Scientist: The target is an SMI1/KNR4 family protein from Parashewanella.

Target sequence: MNEIIEQLQEANQATAFPLELPTFEQLVEVEEQILIPLPKSLKTYLLEASDVIFGHLEPVTAADTYAHTYLPEVTSYAWSVGMPREYIAVCQQGEDFYCIDQSGQILLWKDGRLASKSWETLWHWIDEVWLKN

Starting minibinder: SEREEILREYWKIKRGLKYFFRDARRSGASPEFIEALKEAIRAARSFMFAVAAGASEEDLEELEREFYEGLEEFEEALERELRERARQ

A model of the two together, with the target as the first chain:
Amino acid sequence: MNEIIEQLQEANQATAFPLELPTFEQLVEVEEQILIPLPKSLKTYLLEASDVIFGHLEPVTAADTYAHTYLPEVTSYAWSVGMPREYIAVCQQGEDFYCIDQSGQILLWKDGRLASKSWETLWHWIDEVWLKN
Amino acid sequence: SEREEILREYWKIKRGLKYFFRDARRSGASPEFIEALKEAIRAARSFMFAVAAGASEEDLEELEREFYEGLEEFEEALERELRERARQ
């Protein structure tokens, strides 16, 4: 858990204006917008490491409503194109979405359906997909 | 429906503006350009909310006019930003 977050923080790429971590209040606002709770692992990632930029994947964030990665907007768009309402978007890749269910499992919404590939936890997805992209 | 089509169209416009925002932030664009982008995004958001809420035709016309005015200001800001970068 802390090891993956530390790896993300070490991998973070410098930019002219770095991203910011959300406040707890901003996560409450996120939950109010999507009307389902954030899984614990997603909340932890958002609070501790969602300011990380690495590689070509851009997972969701919660601190800036103007960001294209703002979680409620990415999730709402995924729902509008057919992703089931019980899933929350974790990362958009083109017209596909990595998403999380309430148990904390990560799934891939691809070509209008759930792919067979899944990851047991968000931390497995970060280690196997995000940090390897 | 017509309302759903309008919302989908404006969502695409807003998403495009947000990609501009990402790139502008990462490259260190001027604060004036960043603010013009935020104003355009805000105006798109306001129009879309009014459409979804079933606002009157008069209110929608005003909000849509304000959005296009914001787009015009953004385009002028983009031109200034591109000239400034060309001088560097």
């Amino acid at each position: 858990m802390n090891e993956i977050i530390e790896q993300l923080q070490e991998a973070n790429q410098a930019t002219a204006f770095p991203l910011e971590l959300p406040t707890f209040e901003q996560l409450v606002e996120v939950e109010e917008q999507i009307l389902i709770p954030l899984p614990k692992s997603l909340k932890t990632y958002l609070l501790e490491a969602s300011d990380v930029i690495f590689g070509h994947l851009e997972p969701v964030t919660a601190a800036d409503t103007y960001a294209h990665t703002y979680l409620p907007e990415v999730t709402s768009y995924a729902w509008s194109v057919g992703m089931p309402r019980e899933y929350i978007a974790v990362c958009q890749q083109g017209e596909d979405f990595y998403c999380i269910d309430q148990s904390g499992q990560i799934l891939l919404w691809k070509d209008g359906r759930l792919a067979s590939k899944s990851w047991e936890t968000l931390w497995h997805w970060i280690d196997e997909v995000w940090l390897k992209n | 429906s017509e309302r759903e089509e309008i919302l989908r169209e404006y969502w695409k416009i807003k998403r495009g503006l947000k990609y501009f925002f990402r790139d502008a932030r990462r490259s260190g664009a001027s604060p004036e350009f960043i603010e013009a982008l935020k104003e355009a995004i805000r105006a798109a958001r306001s129009f879309m909310f009014a459409v979804a809420a079933g606002a009157s035709e008069e209110d929608l016309e005003e909000l849509e006019r304000e959005f296009y005015e914001g787009l015009e200001e953004f385009e002028e800001a983009l031109e200034r930003e591109l000239r400034e970068r060309a001088r560097q």

Colleague: The structures and binding effects here are model predictions, so experiments might show something different.

Scientist: What are F21L and I41F together predicted to do to the interaction?

Colleague: Loosen it greatly, leaving no reliable pose. Binder Phe21, in helix 1, originally rests against target Tyr66 and Ala67, while Ile41, in helix 2, also meets Tyr66. Shrinking one and enlarging the other may spoil the fit around that ring.

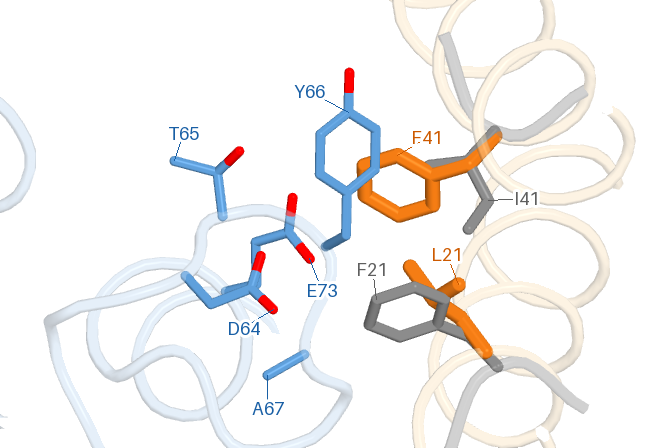
F21L and I41F overlaid on the earlier pose near target Tyr66 and Ala67, with old side chains gray, new ones orange and target residues blue. Here and below, any dashes link polar atoms that lie close in one sampled model; the text goes by what most predictions agree on, which may be fewer bonds.

Scientist: Would R22I with R26S make predicted binding worse or better?

Colleague: Much worse, with no dependable pose predicted. Both helix 1 arginines form salt bridges with target Glu58 in the parent sequence. Neutral replacements probably leave that acid without a partner.

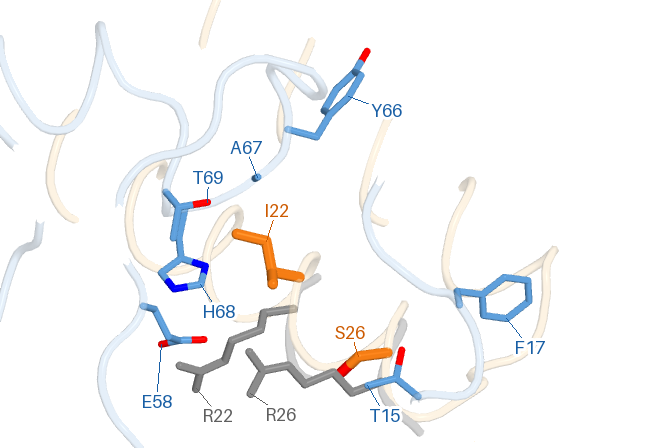
R22I and R26S overlaid on the earlier pose near target Glu58 and His68.

Scientist: Is modelled binding preserved with R25E?

Colleague: No, predicted binding drops sharply, and the pose is uncertain. Arg25, in helix 1, lies against target Phe17 and pairs with Asp64. Glutamate would presumably turn that attraction into repulsion.

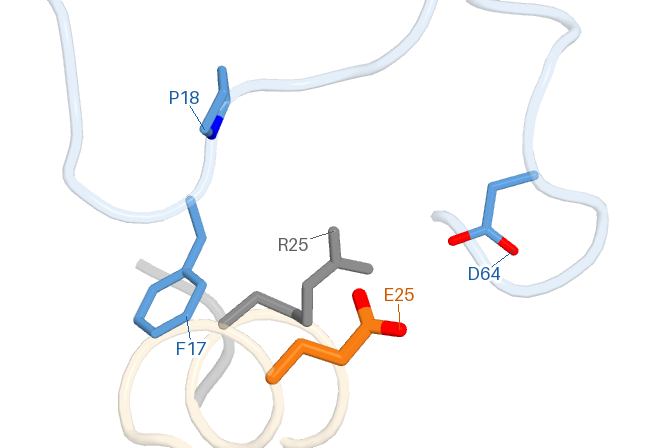
R25E near target Phe17 and Asp64.

Scientist: Is I41Y with R45N expected to bind less well than the parent sequence?

Colleague: Yes, far weaker binding is predicted. In helix 2, Tyr41 still meets target Tyr66 and adds a hydrogen bond to Glu73. But Asn45 only grazes Glu73, and both position 45 and binder Lys18 lose their hydrogen bonds to the target's Thr65 backbone. Those losses may outweigh the gains, which include new backbone bonds from binder Arg25.

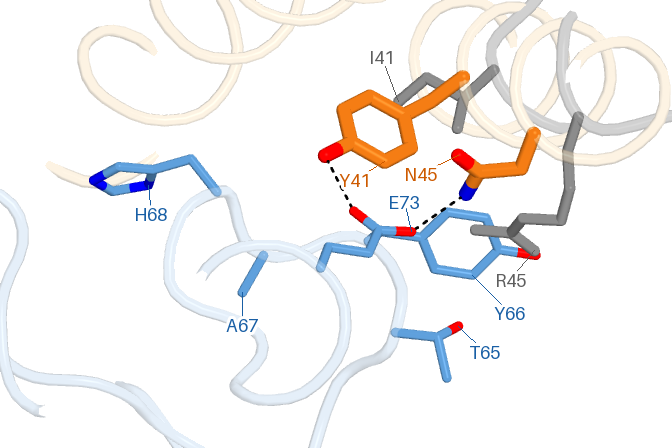
I41Y and R45N near target Thr65, Tyr66 and Glu73.

Scientist: Where is F21L with R25K predicted to fall: stronger binder, weaker binder or no change?

Colleague: Weaker, as modelled. Leu21 keeps target Tyr66 but loses Ala67, while Lys25 retains the contacts with Phe17 and Asp64. Lysine may be an imperfect substitute for arginine's broad charged group, though either mutation could be responsible.

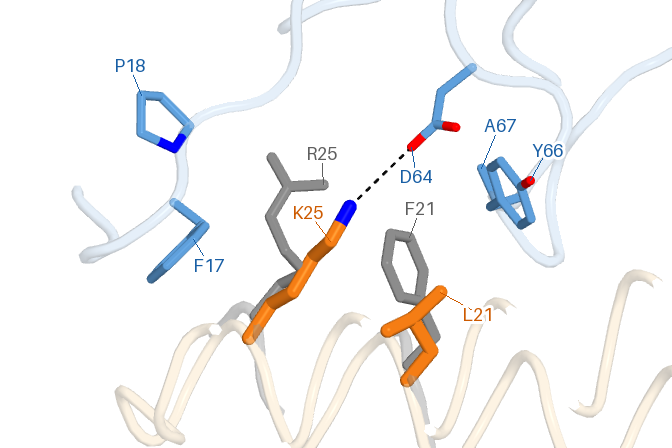
F21L and R25K near target Phe17, Asp64, Tyr66 and Ala67.

Scientist: What do K14V and R45W do to the interaction?

Colleague: They are predicted to loosen it severely, with no trustworthy pose. Lys14, in helix 1, normally pairs with target Glu73, and Arg45 bonds to the Thr65 backbone. Valine cannot form the salt bridge, and bulky tryptophan may fit poorly beside that loop.

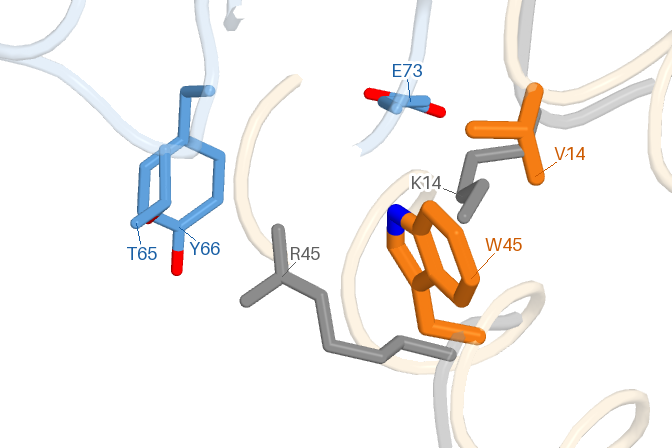
K14V and R45W near target Thr65 and Glu73.

Scientist: Would I41A make computed binding worse or better?

Colleague: Far worse in the prediction, which finds no convincing pose. Alanine likely leaves a gap where isoleucine's hydrophobic bulk supports target Tyr66.

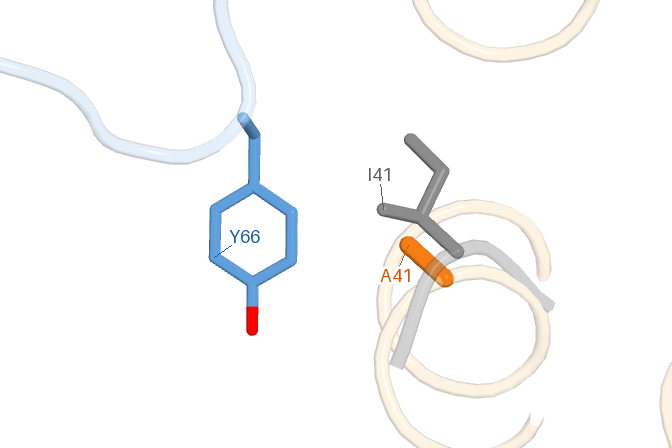
I41A overlaid on the earlier pose beside target Tyr66.

Scientist: Is binding expected to survive W11F with F21L?

Colleague: It is predicted to improve, so this becomes the parent sequence. Trp11, in helix 1, lies against target Tyr77, whereas Phe11 meets both Tyr77 and Glu73. Leu21 keeps Tyr66 and gives up Ala67. The smaller ring at 11 may sit better against the target helix, but neither mutation is tested alone.

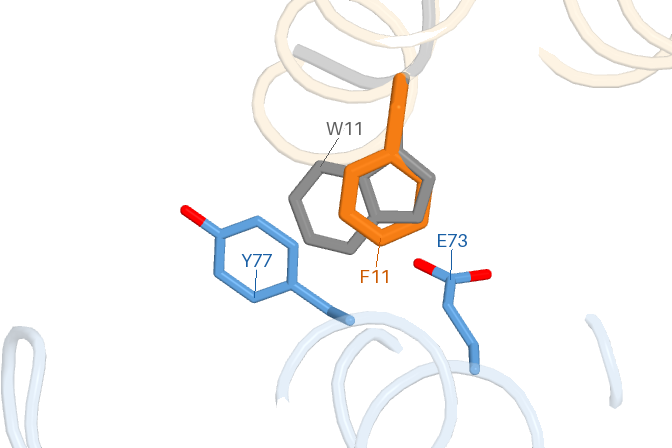
W11F near target Glu73 and Tyr77.

Scientist: Is weaker binding predicted for L21K with R26M?

Colleague: Yes, much weaker binding is predicted, without a reliable pose. Lysine puts a charge where leucine covers target Tyr66, and methionine cannot keep Arg26's salt bridge to Glu58. Either could contribute.

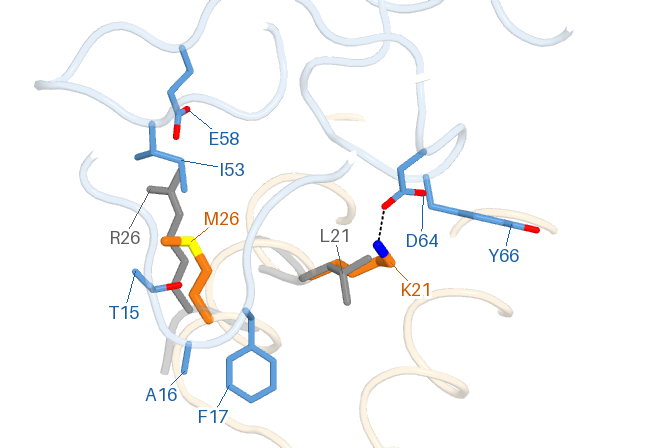
L21K and R26M near target Glu58 and Tyr66.

Scientist: How would you classify the predicted binding of K18R with R22V: stronger, weaker or unchanged?

Colleague: Much weaker by prediction, with the pose unresolved. Lys18, in helix 1, bonds to the target's Thr65 backbone, touches Tyr66 and His68, and pairs with Glu73. Arginine keeps the charge but may not fit that crowded spot, while Val22 cannot pair with Glu58.

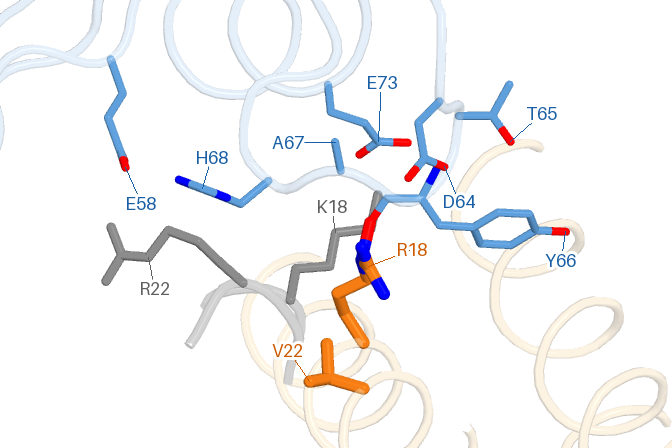
K18R and R22V near target Glu58, Thr65, His68 and Glu73.

Scientist: What happens to the interaction with K14V and R42I?

Colleague: Computed binding loosens greatly. Val14 loses the salt bridge to target Glu73, although binder Arg45 gains one. In helix 2, Ile42 still touches target Tyr66 but lacks arginine's hydrogen bond to it, which may be part of the cost.

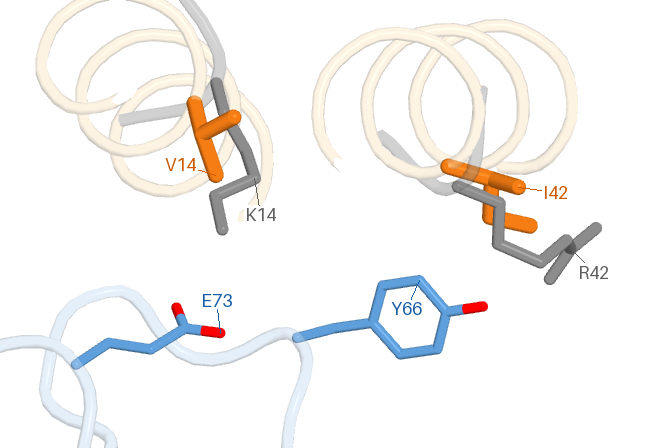
K14V and R42I near target Tyr66 and Glu73.

Scientist: Would R22M with I41F hurt or help?

Colleague: It is predicted to hurt badly, leaving no credible pose. Methionine gives up Arg22's salt bridge to target Glu58, and phenylalanine may crowd Tyr66. Each position has appeared in other poor designs, so I can't separate them.

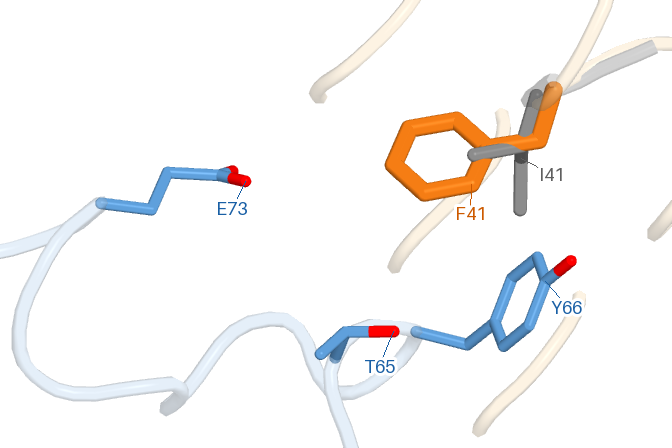
I41F overlaid on the earlier pose near target Thr65, Tyr66 and Glu73.

Scientist: Is predicted binding preserved with Y19Q?

Colleague: Preserved and improved, in the model, and the mutation joins the parent sequence. This helix 1 position touches target His68 before and after. Binder Arg8 gains a hydrogen bond to the target's Ser80 backbone and Arg15 reaches target Gln92, though Arg26 loses its salt bridge to Glu58. Removing the large ring may let the helix settle differently.

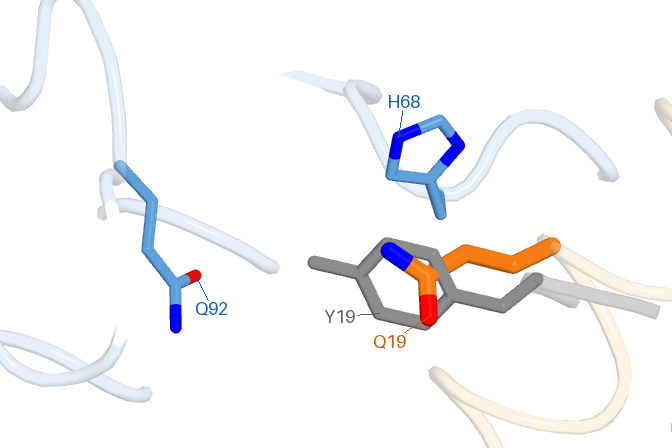
Y19Q near target His68 and Gln92.

Scientist: Is K14M with Q19I expected to bind less well than that?

Colleague: No, better binding is expected, and both carry forward. Ile19 keeps the contact with target His68, and binder Arg45 regains its hydrogen bond to the Thr65 backbone. Met14 only brushes target Glu73, so that salt bridge appears dispensable, and its loss alone is unlikely to explain the K14V designs. Methionine generally suits helices better than valine, which may matter.

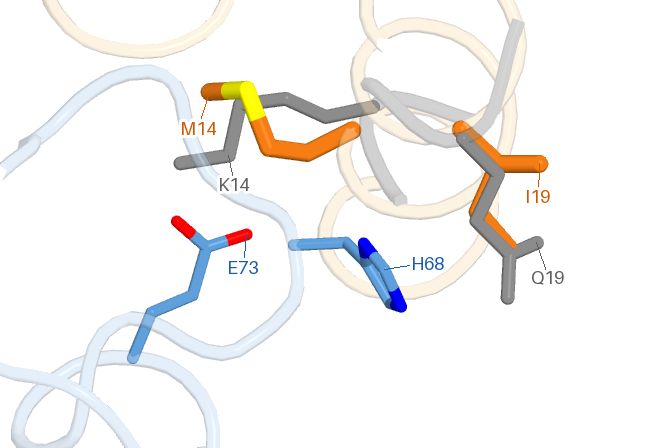
K14M and Q19I near target His68 and Glu73.

Scientist: Is I41D predicted to be stronger, weaker or unchanged?

Colleague: Far weaker as computed, with no settled pose. Aspartate replaces the hydrophobic surface against target Tyr66 with a short, charged group that is probably costly to bury.

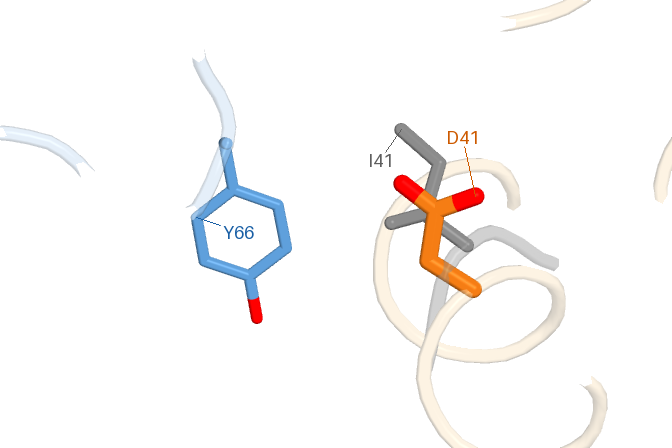
I41D overlaid on the earlier pose beside target Tyr66.

Scientist: What does I19V do to the interaction?

Colleague: Nothing notable; it is predicted to hold. Valine still reaches target His68, so isoleucine's extra carbon seems to add little. The parent sequence keeps Ile19.

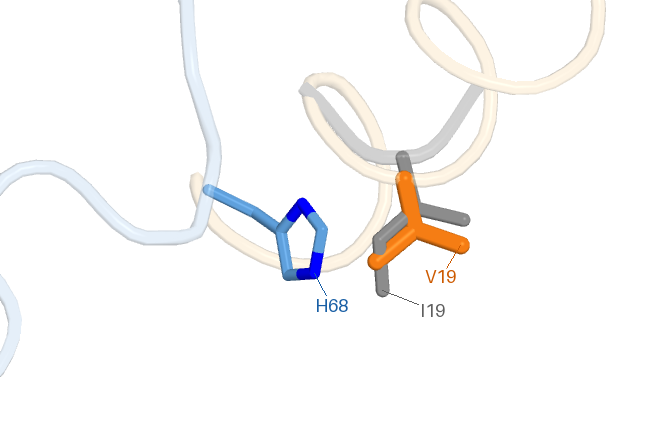
I19V beside target His68.

Scientist: Would L17V make modelled binding worse or better?

Colleague: Worse, the model suggests. Neither residue at this helix 1 position makes lasting contact with the target, so direct contacts don't explain it. The effect may be indirect: binder Arg42 stops packing against target Tyr66, and Arg45 trades its Thr65 hydrogen bond for a salt bridge to Glu73.

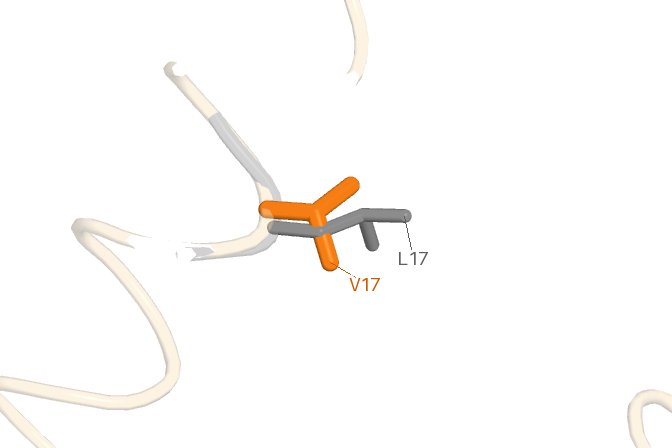
L17V, with no target residue close enough to draw.

Scientist: Is computed binding preserved with R42D and F49R?

Colleague: Essentially, by prediction, and the parent sequence stays. Asp42 touches and hydrogen-bonds to target Tyr66 as arginine does, suggesting that polarity matters more than charge there. Position 49, further along helix 2, makes no persistent target contact either way.

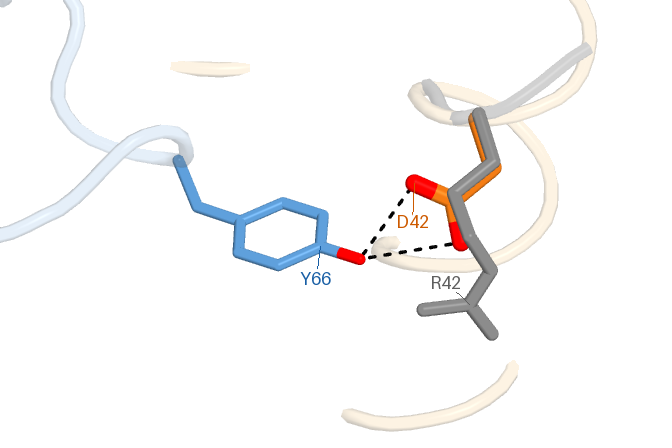
R42D beside target Tyr66.

Scientist: Is A29G predicted to bind less well than the parent sequence?

Colleague: No, comparable binding is expected. This binder loop position stays clear of the target with either residue, and the mutation is not kept.

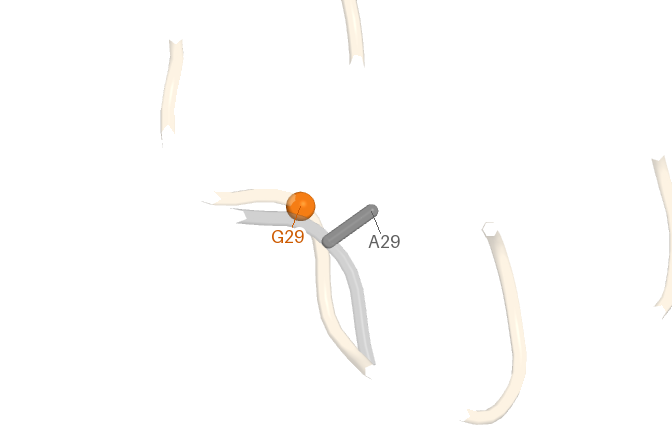
A29G, with no target residue close enough to draw.

Scientist: Which design is best overall?

Colleague: The one carrying W11F, K14M, Y19I and F21L. It is predicted to bind far better than the starting minibinder, with a confidently modelled interface.

Final sequence: SEREEILREYFKIMRGLKIFLRDARRSGASPEFIEALKEAIRAARSFMFAVAAGASEEDLEELEREFYEGLEEFEEALERELRERARQ

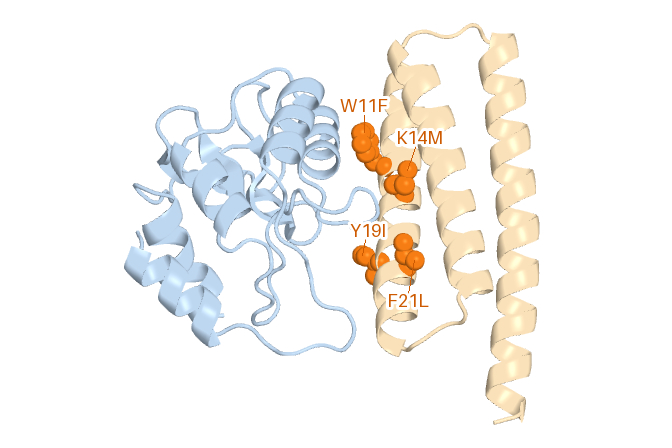
The final complex, with the target pale blue, the binder pale orange and side chains that differ from the start as orange spheres.

Scientist: So what does this target want from a binder?

Colleague: The predictions favor a snug surround for target Tyr66: hydrophobic Leu21 and Ile41, Lys38 alongside, and a hydrogen-bonding side chain at 42. They favor positive partners for the target's acids, with binder Lys18 at Glu73, Arg22 at Glu58 and Arg25 at Asp64, while Lys18 and Arg45 bond to the Thr65 backbone. The evidence for 18, 22, 42 and 45 comes from paired mutations, and 38 is never varied.

The best design also sets Phe11 against target Tyr77 and has methionine at 14. Against target His68, position 19 does well with isoleucine or valine, and glutamine beats tyrosine.

The clearest things to avoid are alanine or aspartate at 41, glutamate at 25 and valine at 17. Aromatic rings at 41, valine at 14 and neutral replacements for Arg22 or Arg26 are also suspect, although they appear only alongside other mutations.